Interviewer: The target is UPF0235 protein E6J72_11865 from a Deltaproteobacteria bacterium: MTAGDVKRAVLHVRVVPRAARAALTRDQAGRWRAHVTAPPIDGAANRALVALLADRLGLPKRAFALLRGERGRDKIVAVEGASAAEIDTRLGDVVSRVDKTPRRG

The starting antibody Fv, numbered sequentially along each chain, is: VH: EVQLVESGGGLVRPGRSLRLSCTVSGFTSDDYFMSWVRQAPGKGLEWISFILRWGNYVTKEYAASVKGRFTISRDDSKNIAYLQMNSLKTEDTAVYYCTRDKSVRRDGEIYFVMDVWGQGTTVTVSS VL: DIQMTQSPSSLSASVGDRVTITCRTSQDIDSVLAWYQQKPGKAPKLLIFDADKLHTGVPSRFSGSGSGTVFTLTISSLQPEDFAAYYCQQGYDIPRTFGQGTRLEIK

Designer: Every structure and binding outcome here is predicted, not measured.

Interviewer: What follows from heavy-chain phenylalanine 27 to histidine, serine 29 to tyrosine and tyrosine 57 to lysine?

Designer: The modelled interface deteriorates sharply, leaving no reliable placement. Only Tyr57, in CDR-H2, had steady contacts, with target Val10, His12 and Ile76. Losing its ring may matter, but the replacements aren't separated.

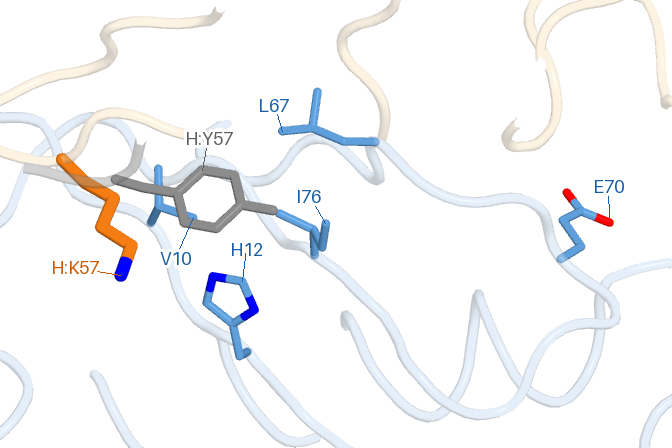
Heavy-chain tyrosine 57 (gray) to lysine (orange), with target residues including Val10, His12 and Ile76 in blue. Each close-up shows one of several predicted models, with close polar atoms joined by dashes; the text counts only contacts that most of the models share.

Interviewer: And heavy-chain aspartate 31 to asparagine with glycine 108 to isoleucine?

Designer: The pair is predicted to stabilize the complex and becomes the parent sequence. In CDR-H3, Ile108 keeps the backbone hydrogen bond to target Leu66 and adds packing against helix residues Asn46, Arg47 and Val50. That plausibly outweighs the salt bridge to target Arg8 that Asn31 gives up.

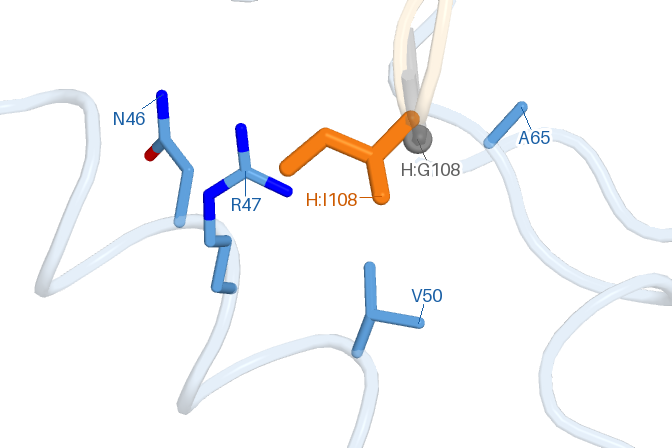
Heavy-chain glycine 108 to isoleucine, beside target Asn46, Arg47 and Val50.

Interviewer: What about heavy-chain leucine 52 to tyrosine and arginine 105 to serine?

Designer: The modelled interface deteriorates badly, and the binding position becomes uncertain. Leu52 rested on target Leu67, while Arg105 hydrogen-bonded to the backbone of target Arg62 and Phe64. Tyrosine may crowd the former site, or serine may fall short of the latter.

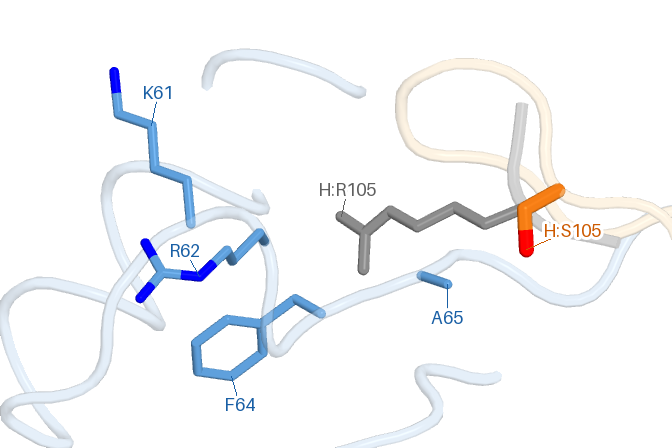
Heavy-chain arginine 105 to serine, near target Arg62 and Phe64.

Interviewer: How does heavy-chain glutamate 109 to arginine fare?

Designer: The modelled interface improves, giving a new parent sequence. Glutamate touched target Leu66; arginine also reaches target Glu70, which light-chain Tyr92 now contacts too. A longer side chain without negative charge probably suits that acidic neighbor.

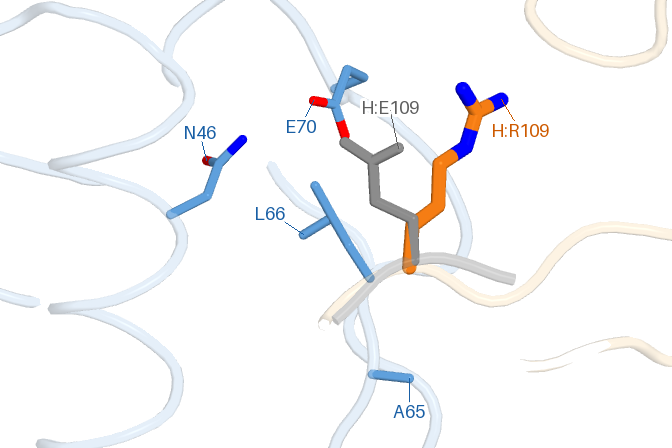
Heavy-chain glutamate 109 to arginine, beside target Leu66 and Glu70.

Interviewer: And heavy-chain isoleucine 110 to leucine?

Designer: The prediction is essentially unchanged, so the parent sequence stays. Both isomers lie against target Ala65 and make a backbone hydrogen bond with target Leu66, suggesting that branching matters little here.

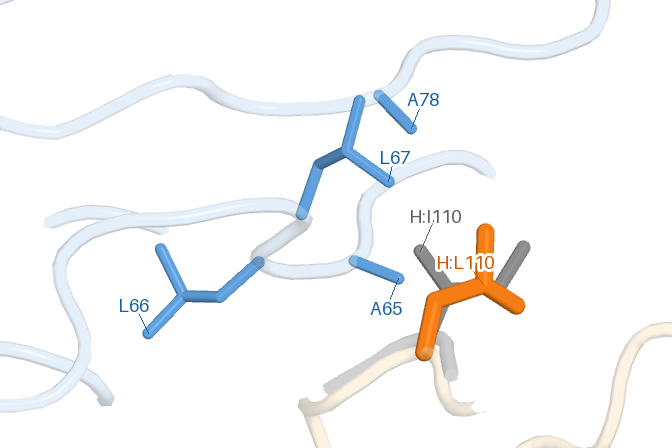
Heavy-chain isoleucine 110 to leucine, beside target Ala65 and Leu66.

Interviewer: What of heavy-chain leucine 52 to threonine with aspartate 107 to glutamate?

Designer: Together they are predicted to destabilize the complex. Either acid at 107 forms a salt bridge with target Arg47, but the smaller, polar Thr52 loses target Leu67, as does heavy-chain Trp54. Reduced hydrophobic packing seems the likelier cause.

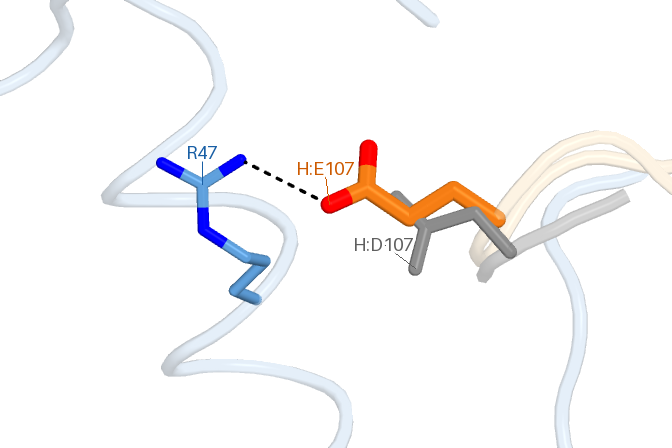
Heavy-chain aspartate 107 to glutamate, beside target Arg47.

Interviewer: What does heavy-chain tyrosine 57 to threonine do?

Designer: The modelled interface deteriorates. Tyrosine spanned target Val10, His12, Leu67 and Ile76, whereas threonine reaches only Val10, and heavy-chain Trp54 again loses Leu67. This strand surface appears to need a broad side chain.

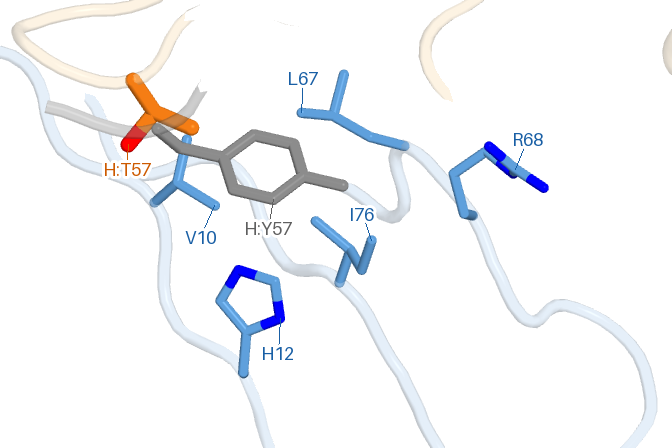
Heavy-chain tyrosine 57 to threonine, with target Val10, His12, Leu67 and Ile76.

Interviewer: Suppose the heavy chain takes tryptophan 54 to arginine, isoleucine 108 to glutamine and isoleucine 110 to valine?

Designer: That is predicted to destabilize the complex severely, with no dependable arrangement emerging. Trp54 covered target Arg8, Ala9, Val10, Leu67, Ala78 and Glu80. Arginine there might repel Arg8, while the other replacements reduce hydrophobic surface beside target Val50 and Ala65. Any could contribute.

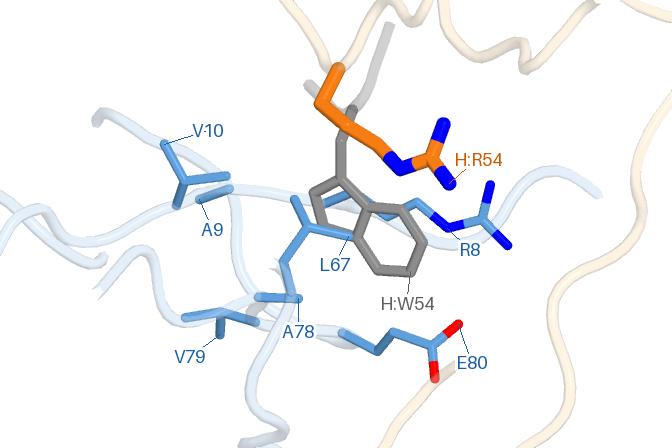
Heavy-chain tryptophan 54 to arginine, laid onto the parent sequence's pose near target Arg8, Val10 and Ala78.

Interviewer: And heavy-chain tryptophan 54 to threonine alone?

Designer: The modelled interface deteriorates greatly. Threonine retains only target Arg8 and Val10, losing the hydrogen bonds to the backbone of target Ala9 and Val79. The antibody shifts, and heavy-chain Leu52 and Tyr57 leave target Leu67, so the indole probably anchors the loop.

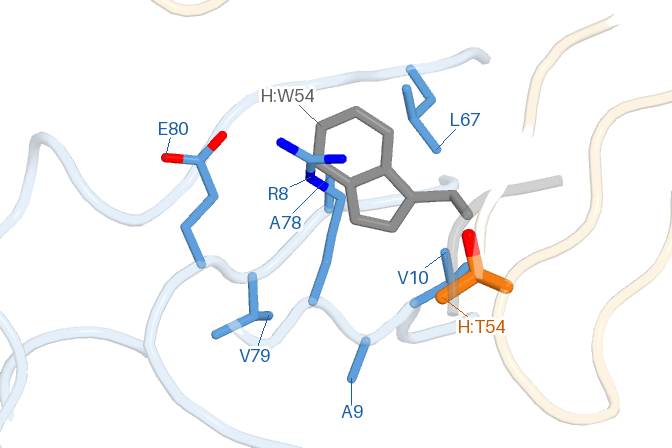
Heavy-chain tryptophan 54 to threonine, with target Arg8, Ala9, Val10, Leu67 and Val79.

Interviewer: How about heavy-chain aspartate 30 to serine and isoleucine 108 to leucine, plus light-chain glycine 91 to asparagine?

Designer: The modelled interface holds about level, and the parent sequence remains. Leu108 reproduces isoleucine's helix contacts, Ser30 gives up only a glancing touch on target Asp5, and light-chain position 91 has no lasting contact either way.

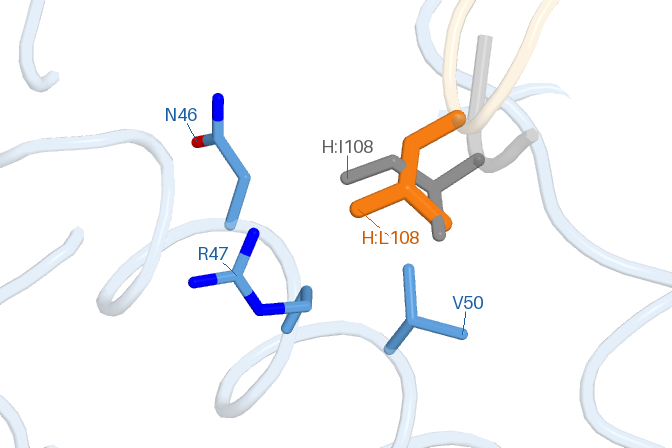
Heavy-chain isoleucine 108 to leucine, beside target Asn46, Arg47 and Val50.

Interviewer: What comes of heavy-chain asparagine 31 to glutamate, glycine 55 to alanine and arginine 109 to tyrosine?

Designer: The modelled interface improves, and this variant becomes the parent sequence. Tyr109 keeps target Leu66 and Glu70 and adds a hydrogen bond to target Asn46. Where glycine grazed target Arg8, Ala55 nestles against Arg8 and Ala9, though heavy-chain Trp54 loses packing on target Ala9 and Val10. Glu31 still touches Arg8. No replacement can take sole credit.

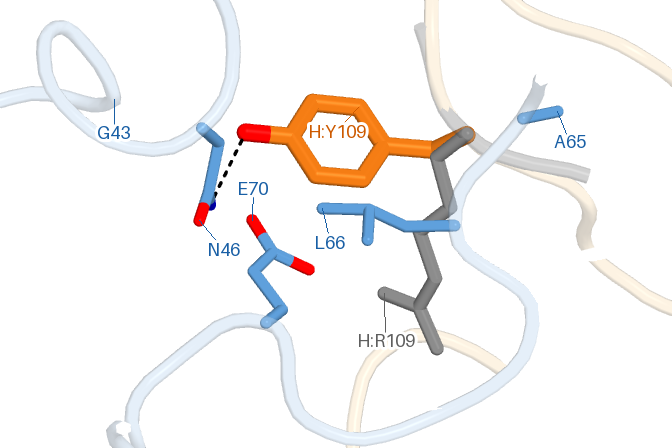
Heavy-chain arginine 109 to tyrosine, with target Asn46, Leu66 and Glu70.

Interviewer: And heavy-chain isoleucine 108 to threonine?

Designer: It is predicted to destabilize the complex strongly. Threonine touches the same target residues, but heavy-chain Leu52 and Tyr57 lose target Leu67, and heavy-chain Tyr109 loses its bond to target Asn46. Perhaps a smaller, more polar side chain seats the antibody less well; its own contacts don't explain the drop.

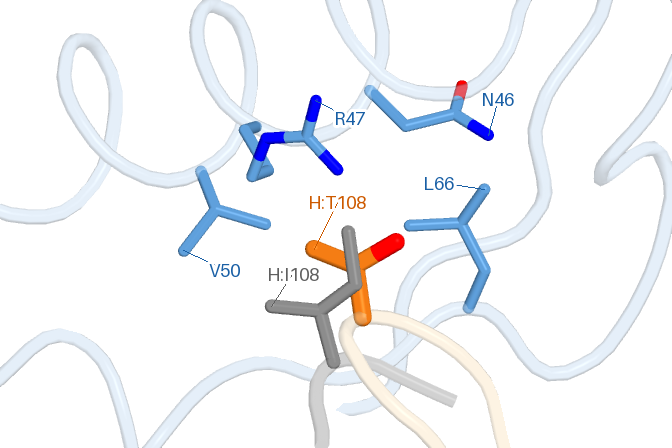
Heavy-chain isoleucine 108 to threonine, beside target Asn46, Arg47, Val50 and Leu66.

Interviewer: What about heavy-chain asparagine 56 to leucine?

Designer: The prediction hardly moves, so the replacement isn't kept. Asparagine only brushed target Val10, and leucine makes no consistent contact, although heavy-chain Trp54 regains Val10. Position 56 seems peripheral.

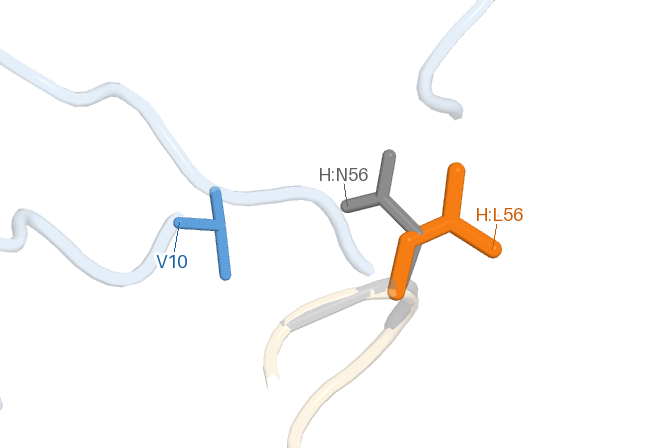
Heavy-chain asparagine 56 to leucine, near target Val10.

Interviewer: And heavy-chain serine 103 to proline and tyrosine 109 to arginine, with light-chain glycine 91 to asparagine?

Designer: The modelled interface deteriorates. Arg109 keeps target Glu70 but loses target Leu66 and the hydrogen bond to target Asn46, which argues for tyrosine. The other positions make no steady contact, though proline could alter the loop's shape.

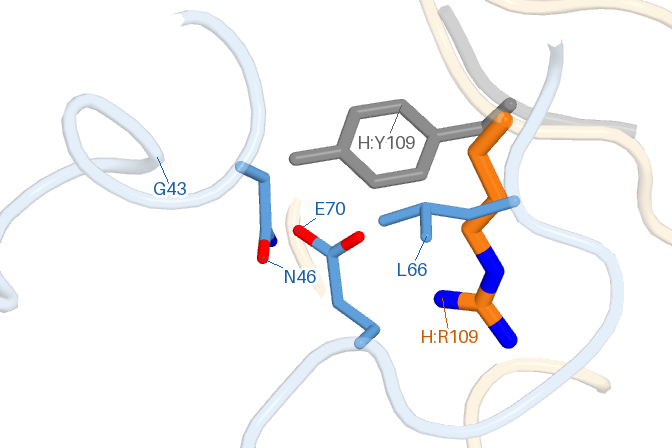
Heavy-chain tyrosine 109 to arginine, with target Asn46, Leu66 and Glu70.

Interviewer: What happens with heavy-chain glutamate 31 to phenylalanine and isoleucine 108 to phenylalanine, plus light-chain isoleucine 94 to leucine?

Designer: A large destabilization of the complex is predicted. Phe108 loses target Asn46, and light-chain Tyr92 loses target Glu70. Phe31 still meets target Arg8, without a complementary charge, and light-chain position 94 skims target Arg68 as before. The ring at 108 may fit the helix poorly, but it isn't isolated.

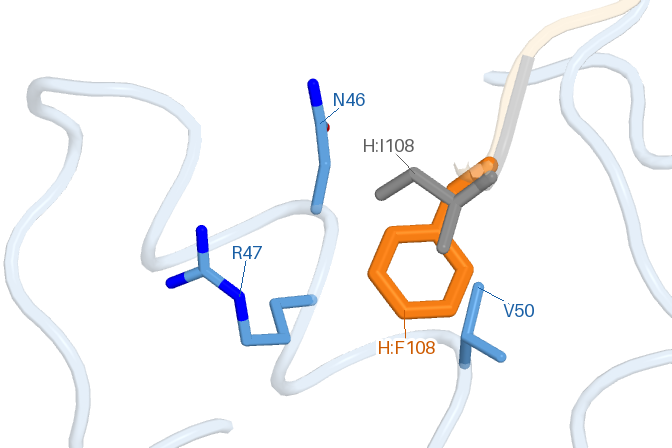
Heavy-chain isoleucine 108 to phenylalanine, near target Asn46, Arg47 and Val50.

Interviewer: Which design is best overall?

Designer: The one carrying heavy-chain Glu31, Ala55, Ile108 and Tyr109, whose modelled interface is confidently placed and greatly improved over the start: VH: EVQLVESGGGLVRPGRSLRLSCTVSGFTSDEYFMSWVRQAPGKGLEWISFILRWANYVTKEYAASVKGRFTISRDDSKNIAYLQMNSLKTEDTAVYYCTRDKSVRRDIYIYFVMDVWGQGTTVTVSS VL: DIQMTQSPSSLSASVGDRVTITCRTSQDIDSVLAWYQQKPGKAPKLLIFDADKLHTGVPSRFSGSGSGTVFTLTISSLQPEDFAAYYCQQGYDIPRTFGQGTRLEIK

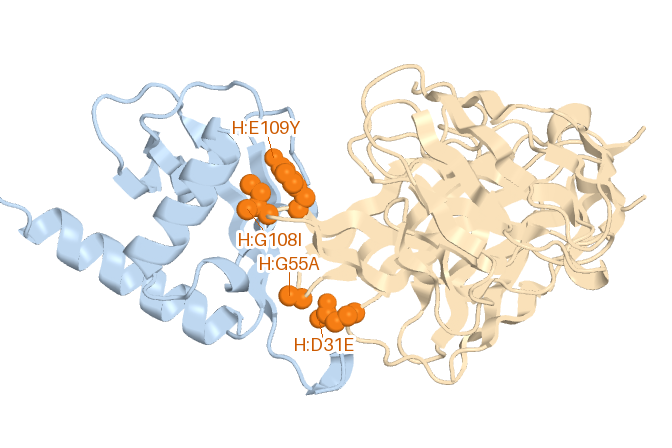
The final complex, with the target pale blue, the antibody pale orange and side chains differing from the start as orange spheres.

Interviewer: What does this target want from a binder?

Designer: The predictions favor broad aromatics on its strands, heavy-chain Trp54 and Tyr57, joined by Leu52 and Phe112 around target Leu67. In CDR-H3, they favor isoleucine or leucine at 108 and 110, with backbone hydrogen bonds to target Leu66, and tyrosine at 109 bridging target Asn46 and Glu70.

Polar contacts complete the modelled interface: heavy-chain Arg105 meets the backbone of target Arg62 and Phe64, heavy-chain Thr59 and Glu61 engage target Arg68, and light-chain Tyr92 bonds to target Glu70.

The predictions most clearly disfavor threonine at heavy-chain 54, 57 or 108, and prefer arginine over glutamate at 109. Replacing heavy-chain Leu52 or Arg105, or putting a ring at 108, also looks risky, though that evidence comes only from combined replacements.